Engineer: A tryptophan in a target loop lies against two helices of our 92-residue minibinder. The target is a four helix bundle protein from the Parcubacteria group.

Target sequence: MATIQKFEDLICWRKAKELTKFIYDISKYRNFDIDYGLKDQIRRAAVSVMSNVAEGFDRWTKYELINYFYIAKGSAGEVKSQLYVAYDNGYIDISKFRYGLNLCDECSRLIQSFVFKLKSGGKQGIQFKRIPRKDAAAEWLEAEKKRSGVKFPWETPP

Starting binder: GNETKRKVLAQLKKLIDAITGDASAEEIEKEFLEAFRLMEELFKEGENEFAEKIVDKLEIYFVLLELSGKLSKEIAKRFKKDLQRFYALAQQ

Predicted starting complex, target first:
């Protein structure tokens, strides 16, 4: 099981977990539950917010983390769009619809806030570099991990 | 050299464990300062590519702390300045 406690301190991850629980709860409503296509899509999008935030923390570089966080933000937008579909088809009432939209917007805002601070903190007038084909530092880190048995704190425990 | 890189990895682990555990703000500050000292050694040894990866991780956890409210504004301002300096060194 992943060591998710480290990224669990992120408010954006906590909000994504709250969104996911909400989506699973409302997609069990009888009229929503029988729409297998929408139910499947909205649940996948919600889980994707959580998983991409966690995946970003599993990476070494700011560039990689930011990419995963932008994917997570896009998934929050997918959930938002799919909540409109659910509401327009009468699967959820206005109260649930507005609550769900708020959770999506909060996920998006919190993710963007983290990304914005990372971009401003690094003096980034320069675009993020591509990862080179040969990354000697990454190769050394992997070899050192195997040699020493050191497990990085953000990595998933067995 | 490899010895300094290993010290940095050990210090990064101590720092992250402190950030994610019950450590006081003062203990976390101490661990950041030691990490910064070791980063200076890395740049002296010309380990710039490795150092850049470590600075990225330090900044990621710095932002985590900043958003969590665990750092005073004064300490956060100092750490931000040090991180900016290390990025400049990495780019030479």

Analyst: Every structure and every shift in binding we discuss is a computed prediction, with no measurement to confirm it.

Engineer: Binder Tyr61 rests against target Trp154. What is the expected outcome of Tyr61Arg?

Analyst: Probably diminished binding. The mutant has no reliable pose, so I can only infer that a ring suits this aromatic neighbour better than a charge.

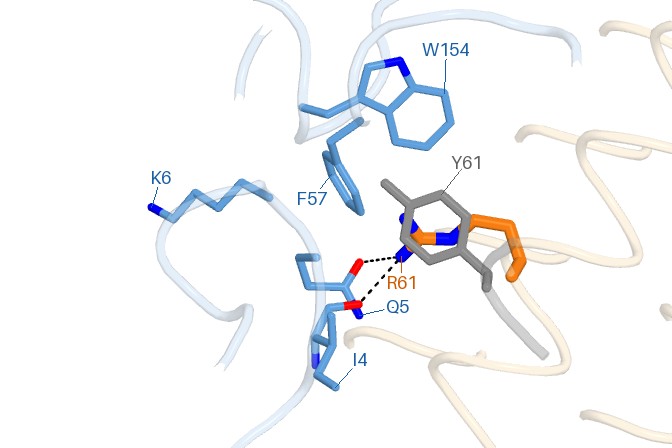
Tyr61Arg near target Gln5, Phe57 and Trp154, with the old side chain gray, the new one orange and target residues blue. Dashes in these pictures mark polar contacts in a single prediction; the text counts only contacts that most of the models share.

Engineer: Binder Asp56 touches target Thr61 and Lys62, hydrogen bonding to the latter's backbone. After Asp56Leu, does the binder hold on more or less avidly?

Analyst: Far less avidly, the prediction suggests. Its placement is uncertain, but leucine cannot make that hydrogen bond, which may contribute.

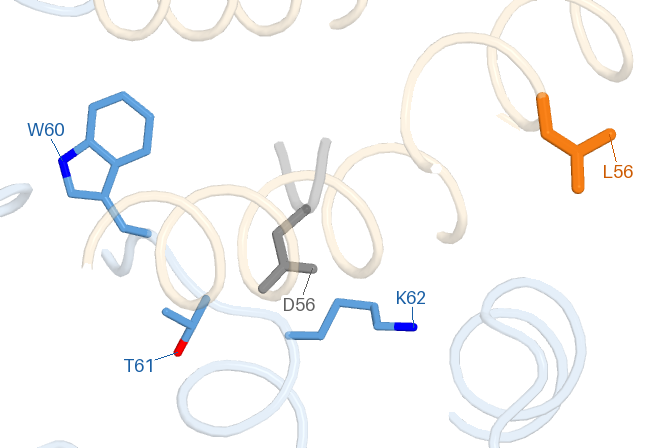
Asp56Leu, laid onto the earlier pose, beside target Trp60, Thr61 and Lys62.

Engineer: Binder Ile16 meets target Pro153 and Trp154. Binder Lys57 lies against target Trp60 and Trp154 and hydrogen bonds to the backbone of Phe57 and Arg59. How would Ile16Lys with Lys57Glu fare against the incumbent, our best design so far?

Analyst: Likely far worse, and no dependable complex is predicted. Adding a charge at a nonpolar contact or losing the hydrogen bond donor could each be responsible.

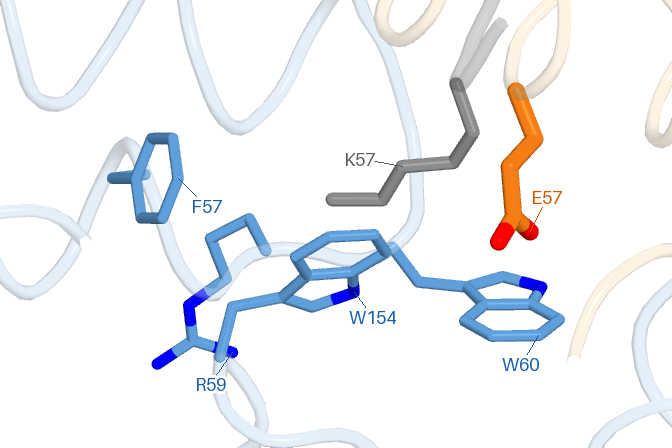
Lys57Glu with target Phe57, Arg59, Trp60 and Trp154.

Engineer: True or false: Lys57Phe alone, replacing that same lysine beside the tryptophans, would favor binding.

Analyst: False; predicted binding is about the same, so lysine stays. Phenylalanine loses the hydrogen bonds but contacts target Trp60 and Phe152, so aromatic packing may compensate.

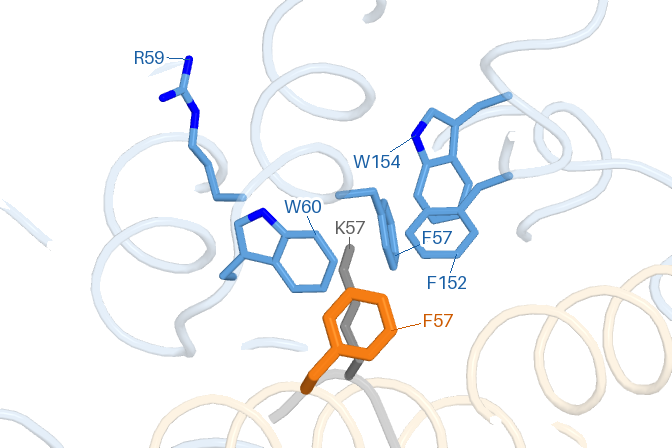
Lys57Phe among target Trp60, Phe152 and Trp154.

Engineer: Binder Ile54 leans on target Trp60. Tell me plainly whether Ile54Gln helps or harms.

Analyst: It harms predicted binding. No clear pose emerges, though a polar amide is plausibly a poorer partner for the indole ring.

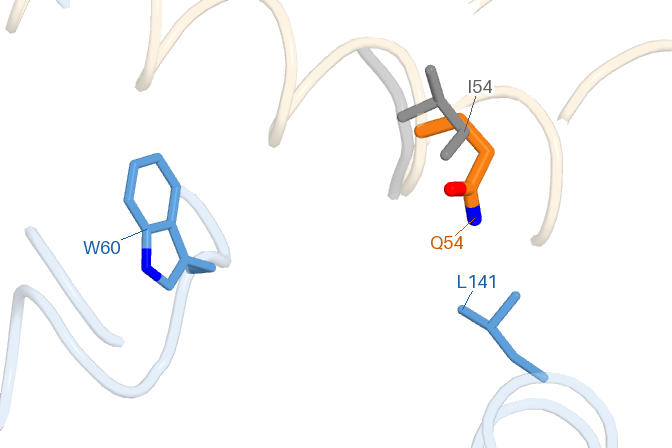
Ile54Gln near target Trp60 and Leu141.

Engineer: Binder Arg6 touches target Trp140, forms a salt bridge with Glu144 and sits near the like-charged Arg147. Binder Gln91 grazes target Ile126. What should we expect from Arg6Leu with Gln91Asn?

Analyst: Binding is predicted to be about unchanged, and neither is kept. Leu6 still touches target Trp140 and Glu144, while Asn91 hydrogen bonds to target Lys123. Losing an attraction and a repulsion together may roughly cancel.

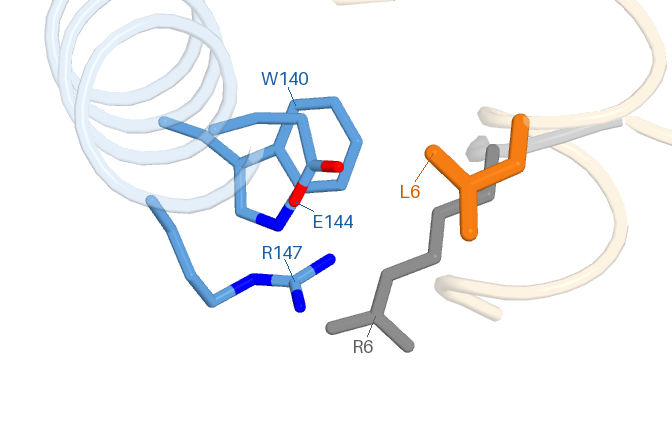
Arg6Leu beside target Trp140, Glu144 and Arg147.

Engineer: Binder Leu64 contacts target Asp9 and Leu10, and binder Leu67 contacts target Phe114 and Lys117. After Leu64Ala with Leu67Glu, is binding more or less avid?

Analyst: More avid, as modelled, making this mutant the incumbent. Ala64 sits against target Phe57 and Phe114. Glu67 keeps its predecessor's neighbours, hydrogen bonds to target Ser113 and takes over the Lys117 salt bridge from binder Glu66. A smaller side chain and better polar pairing may seat the helix better, but neither substitution can be credited alone.

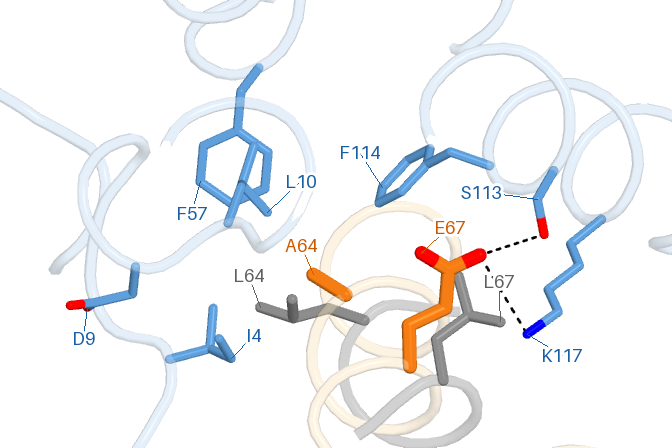
Leu64Ala and Leu67Glu with target Leu10, Phe57, Ser113, Phe114 and Lys117.

Engineer: Binder Lys57 still bonds to the target backbone beside Trp60 and Trp154. Were the binder to carry Lys57His, how would it compare with the incumbent?

Analyst: Likely far worse, by prediction, with no trustworthy pose. Histidine may offer neither lysine's reach to the backbone nor phenylalanine's hydrophobic face.

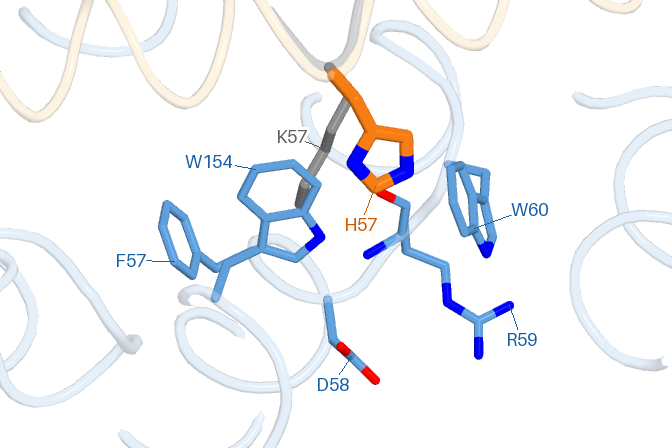
Lys57His near target Phe57, Arg59, Trp60 and Trp154.

Engineer: Binder Leu12 touches target Trp60 and Phe152. True or false: Leu12Met would favor binding.

Analyst: False; computed binding is essentially unaffected, and leucine stays. Methionine keeps both contacts and reaches target Trp154, suggesting either nonpolar chain covers this patch adequately.

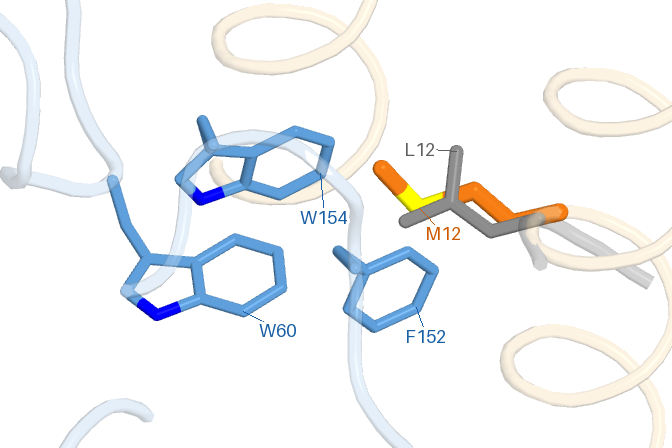
Leu12Met among target Trp60, Phe152 and Trp154.

Engineer: Binder Glu59 forms a salt bridge with target Lys62 and touches Leu118 and Gly121. Lys70, in a binder loop, meets target Ala2 and Thr3. Does Glu59Ile with Lys70Arg help or harm?

Analyst: It harms predicted binding greatly. The mutant cannot be placed with confidence. I suspect the lost salt bridge, although the two substitutions are not separated.

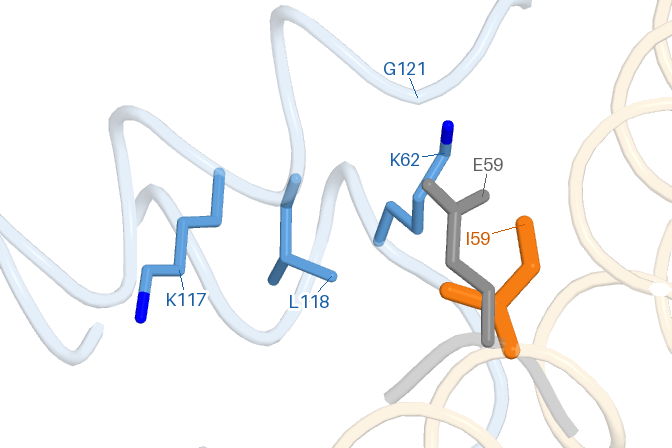
Glu59Ile, laid onto the earlier pose, near target Lys62, Leu118 and Gly121.

Engineer: Binder Gln91, on the fourth helix, now only brushes target Gly122 and Gln124. What is the expected outcome of Gln91Leu?

Analyst: Probably diminished binding. Leucine finds no lasting partner on the target, and the local contacts do not explain the predicted decline.

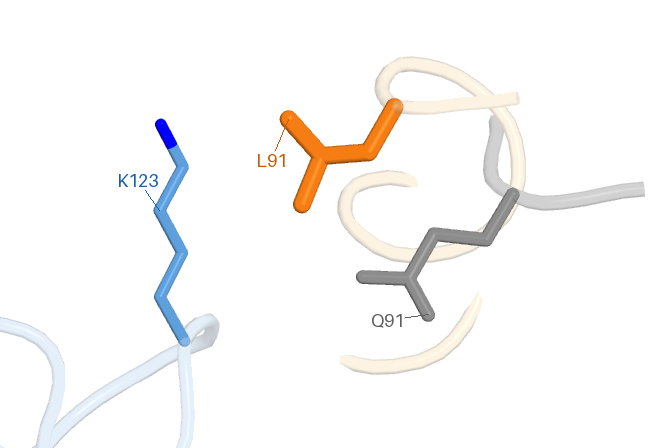
Gln91Leu near target Lys123, with the old binder laid onto the new pose.

Engineer: Besides contacting target Thr61 and Lys62, binder Asp56 now has a salt bridge to target Lys123. After Asp56Gly, is binding more or less avid?

Analyst: Less avid, according to the prediction. Glycine merely skims target Trp60. As with leucine here, losing the carboxylate's polar bonds is a likely cause, and glycine may also loosen the helix.

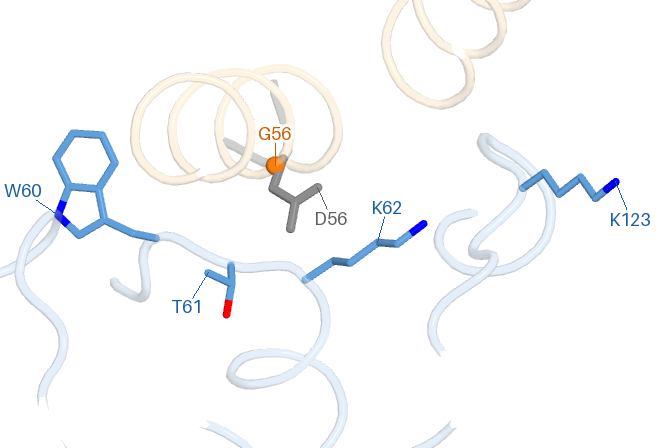
Asp56Gly with target Trp60, Thr61, Lys62 and Lys123.

Engineer: Binder Lys53 forms a salt bridge with target Asp135 and touches Ala137 and Ala138. How would Lys53Val fare against the incumbent?

Analyst: It is predicted to fare better, and becomes the incumbent. Valine nestles among target Trp60, Thr61, Lys134, Ala137 and Leu141. Compact nonpolar packing apparently outweighs the salt bridge.

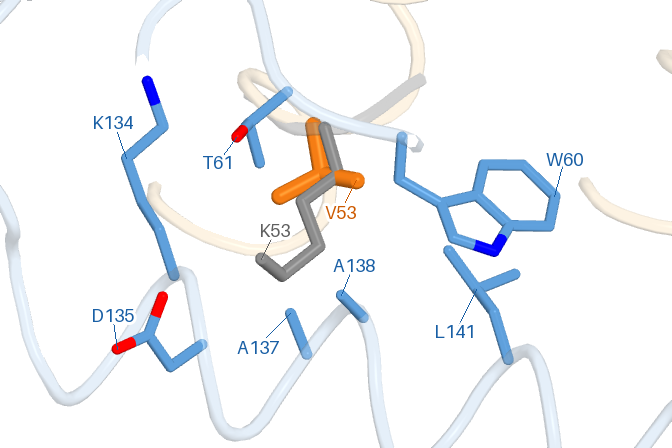
Lys53Val among target Trp60, Thr61, Lys134, Asp135, Ala137 and Leu141.

Engineer: Binder Asn2 rests on target Trp140, and binder Glu59 still pairs with target Lys62. True or false: Asn2His with Glu59Pro would favor binding.

Analyst: False; the pair is expected to disfavor it strongly, and no convincing pose appears. Proline removes the charge pair and may distort the binder's third helix, though histidine could share the blame.

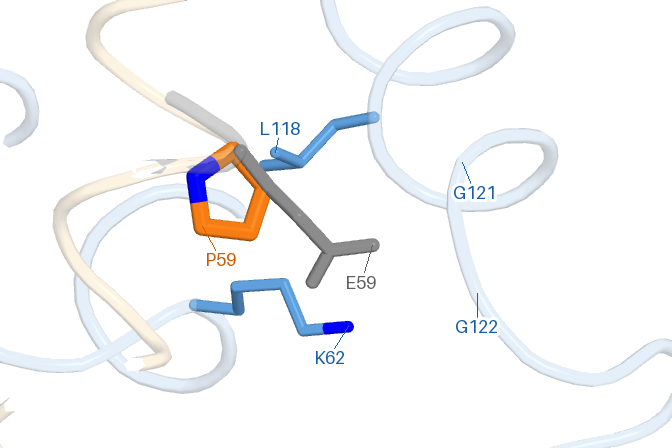
Glu59Pro beside target Lys62, Leu118 and Gly121.

Engineer: Binder Leu9, on the first helix, contacts target Glu144, Lys145 and Phe152. Plainly, does Leu9Met help or harm?

Analyst: It helps predicted binding and is carried forward. Methionine keeps those neighbours and adds target Leu141 and Val150. Its longer, flexible chain probably fits better where the target's helix gives way to a loop.

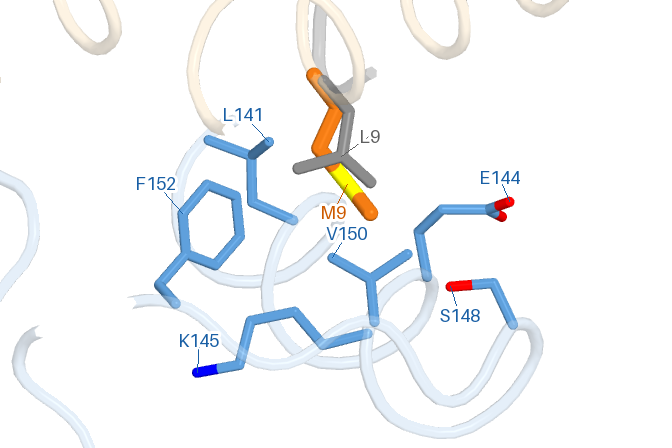
Leu9Met with target Leu141, Glu144, Lys145, Val150 and Phe152.

Engineer: Binder Ile16 lies against target Pro153 and Trp154. What outcome is expected for Ile16Thr?

Analyst: Weaker predicted binding, so isoleucine stays. Threonine keeps both contacts and adds target Phe152, but binder Tyr61 and Glu67 lose hydrogen bonds to the target. A smaller, polar side chain may cover these rings less well despite having more neighbours.

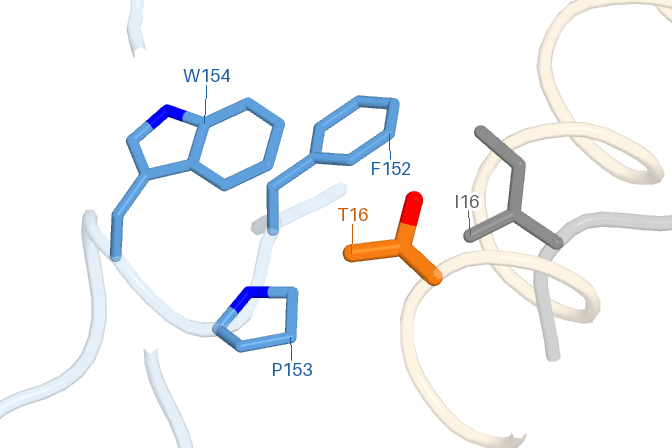
Ile16Thr beside target Phe152, Pro153 and Trp154.

Engineer: Which design comes out best overall?

Analyst: The one carrying Leu9Met, Lys53Val, Leu64Ala and Leu67Glu. It is predicted to bind far better than the start, with a confidently modelled interface.

Its sequence: GNETKRKVMAQLKKLIDAITGDASAEEIEKEFLEAFRLMEELFKEGENEFAEVIVDKLEIYFVALEESGKLSKEIAKRFKKDLQRFYALAQQ

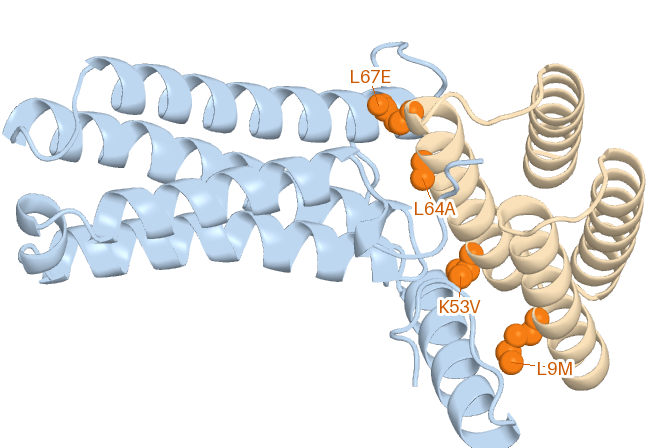
The whole final complex, with the target pale blue, the binder pale orange and side chains that differ from the start as orange spheres.

Engineer: So what does this target want from a binder?

Analyst: The predictions favor nonpolar cover for target Trp60, Leu141 and the stretch from Phe152 to Trp154. The binder supplies it with Met9, leucine or methionine at 12, and Ile16 on its first helix, and with Val53, Ile54 and the aromatic Tyr61 on its third.

They also favor acidic binder residues beside target lysines: Asp56 and probably Glu59 at target Lys62, and Glu67, in combination with a small Ala64, at target Ser113 and Lys117. Binder position 57 accepts lysine, which bonds to the target backbone, or phenylalanine, which lies against its rings.

In the binder, the predictions argue against threonine at 16, glutamine at 54, leucine or glycine at 56, histidine at 57, arginine at 61 and, for unclear reasons, leucine at 91. Lysine at 16, glutamate at 57 and isoleucine or proline at 59 look risky too, although that evidence comes only from paired substitutions.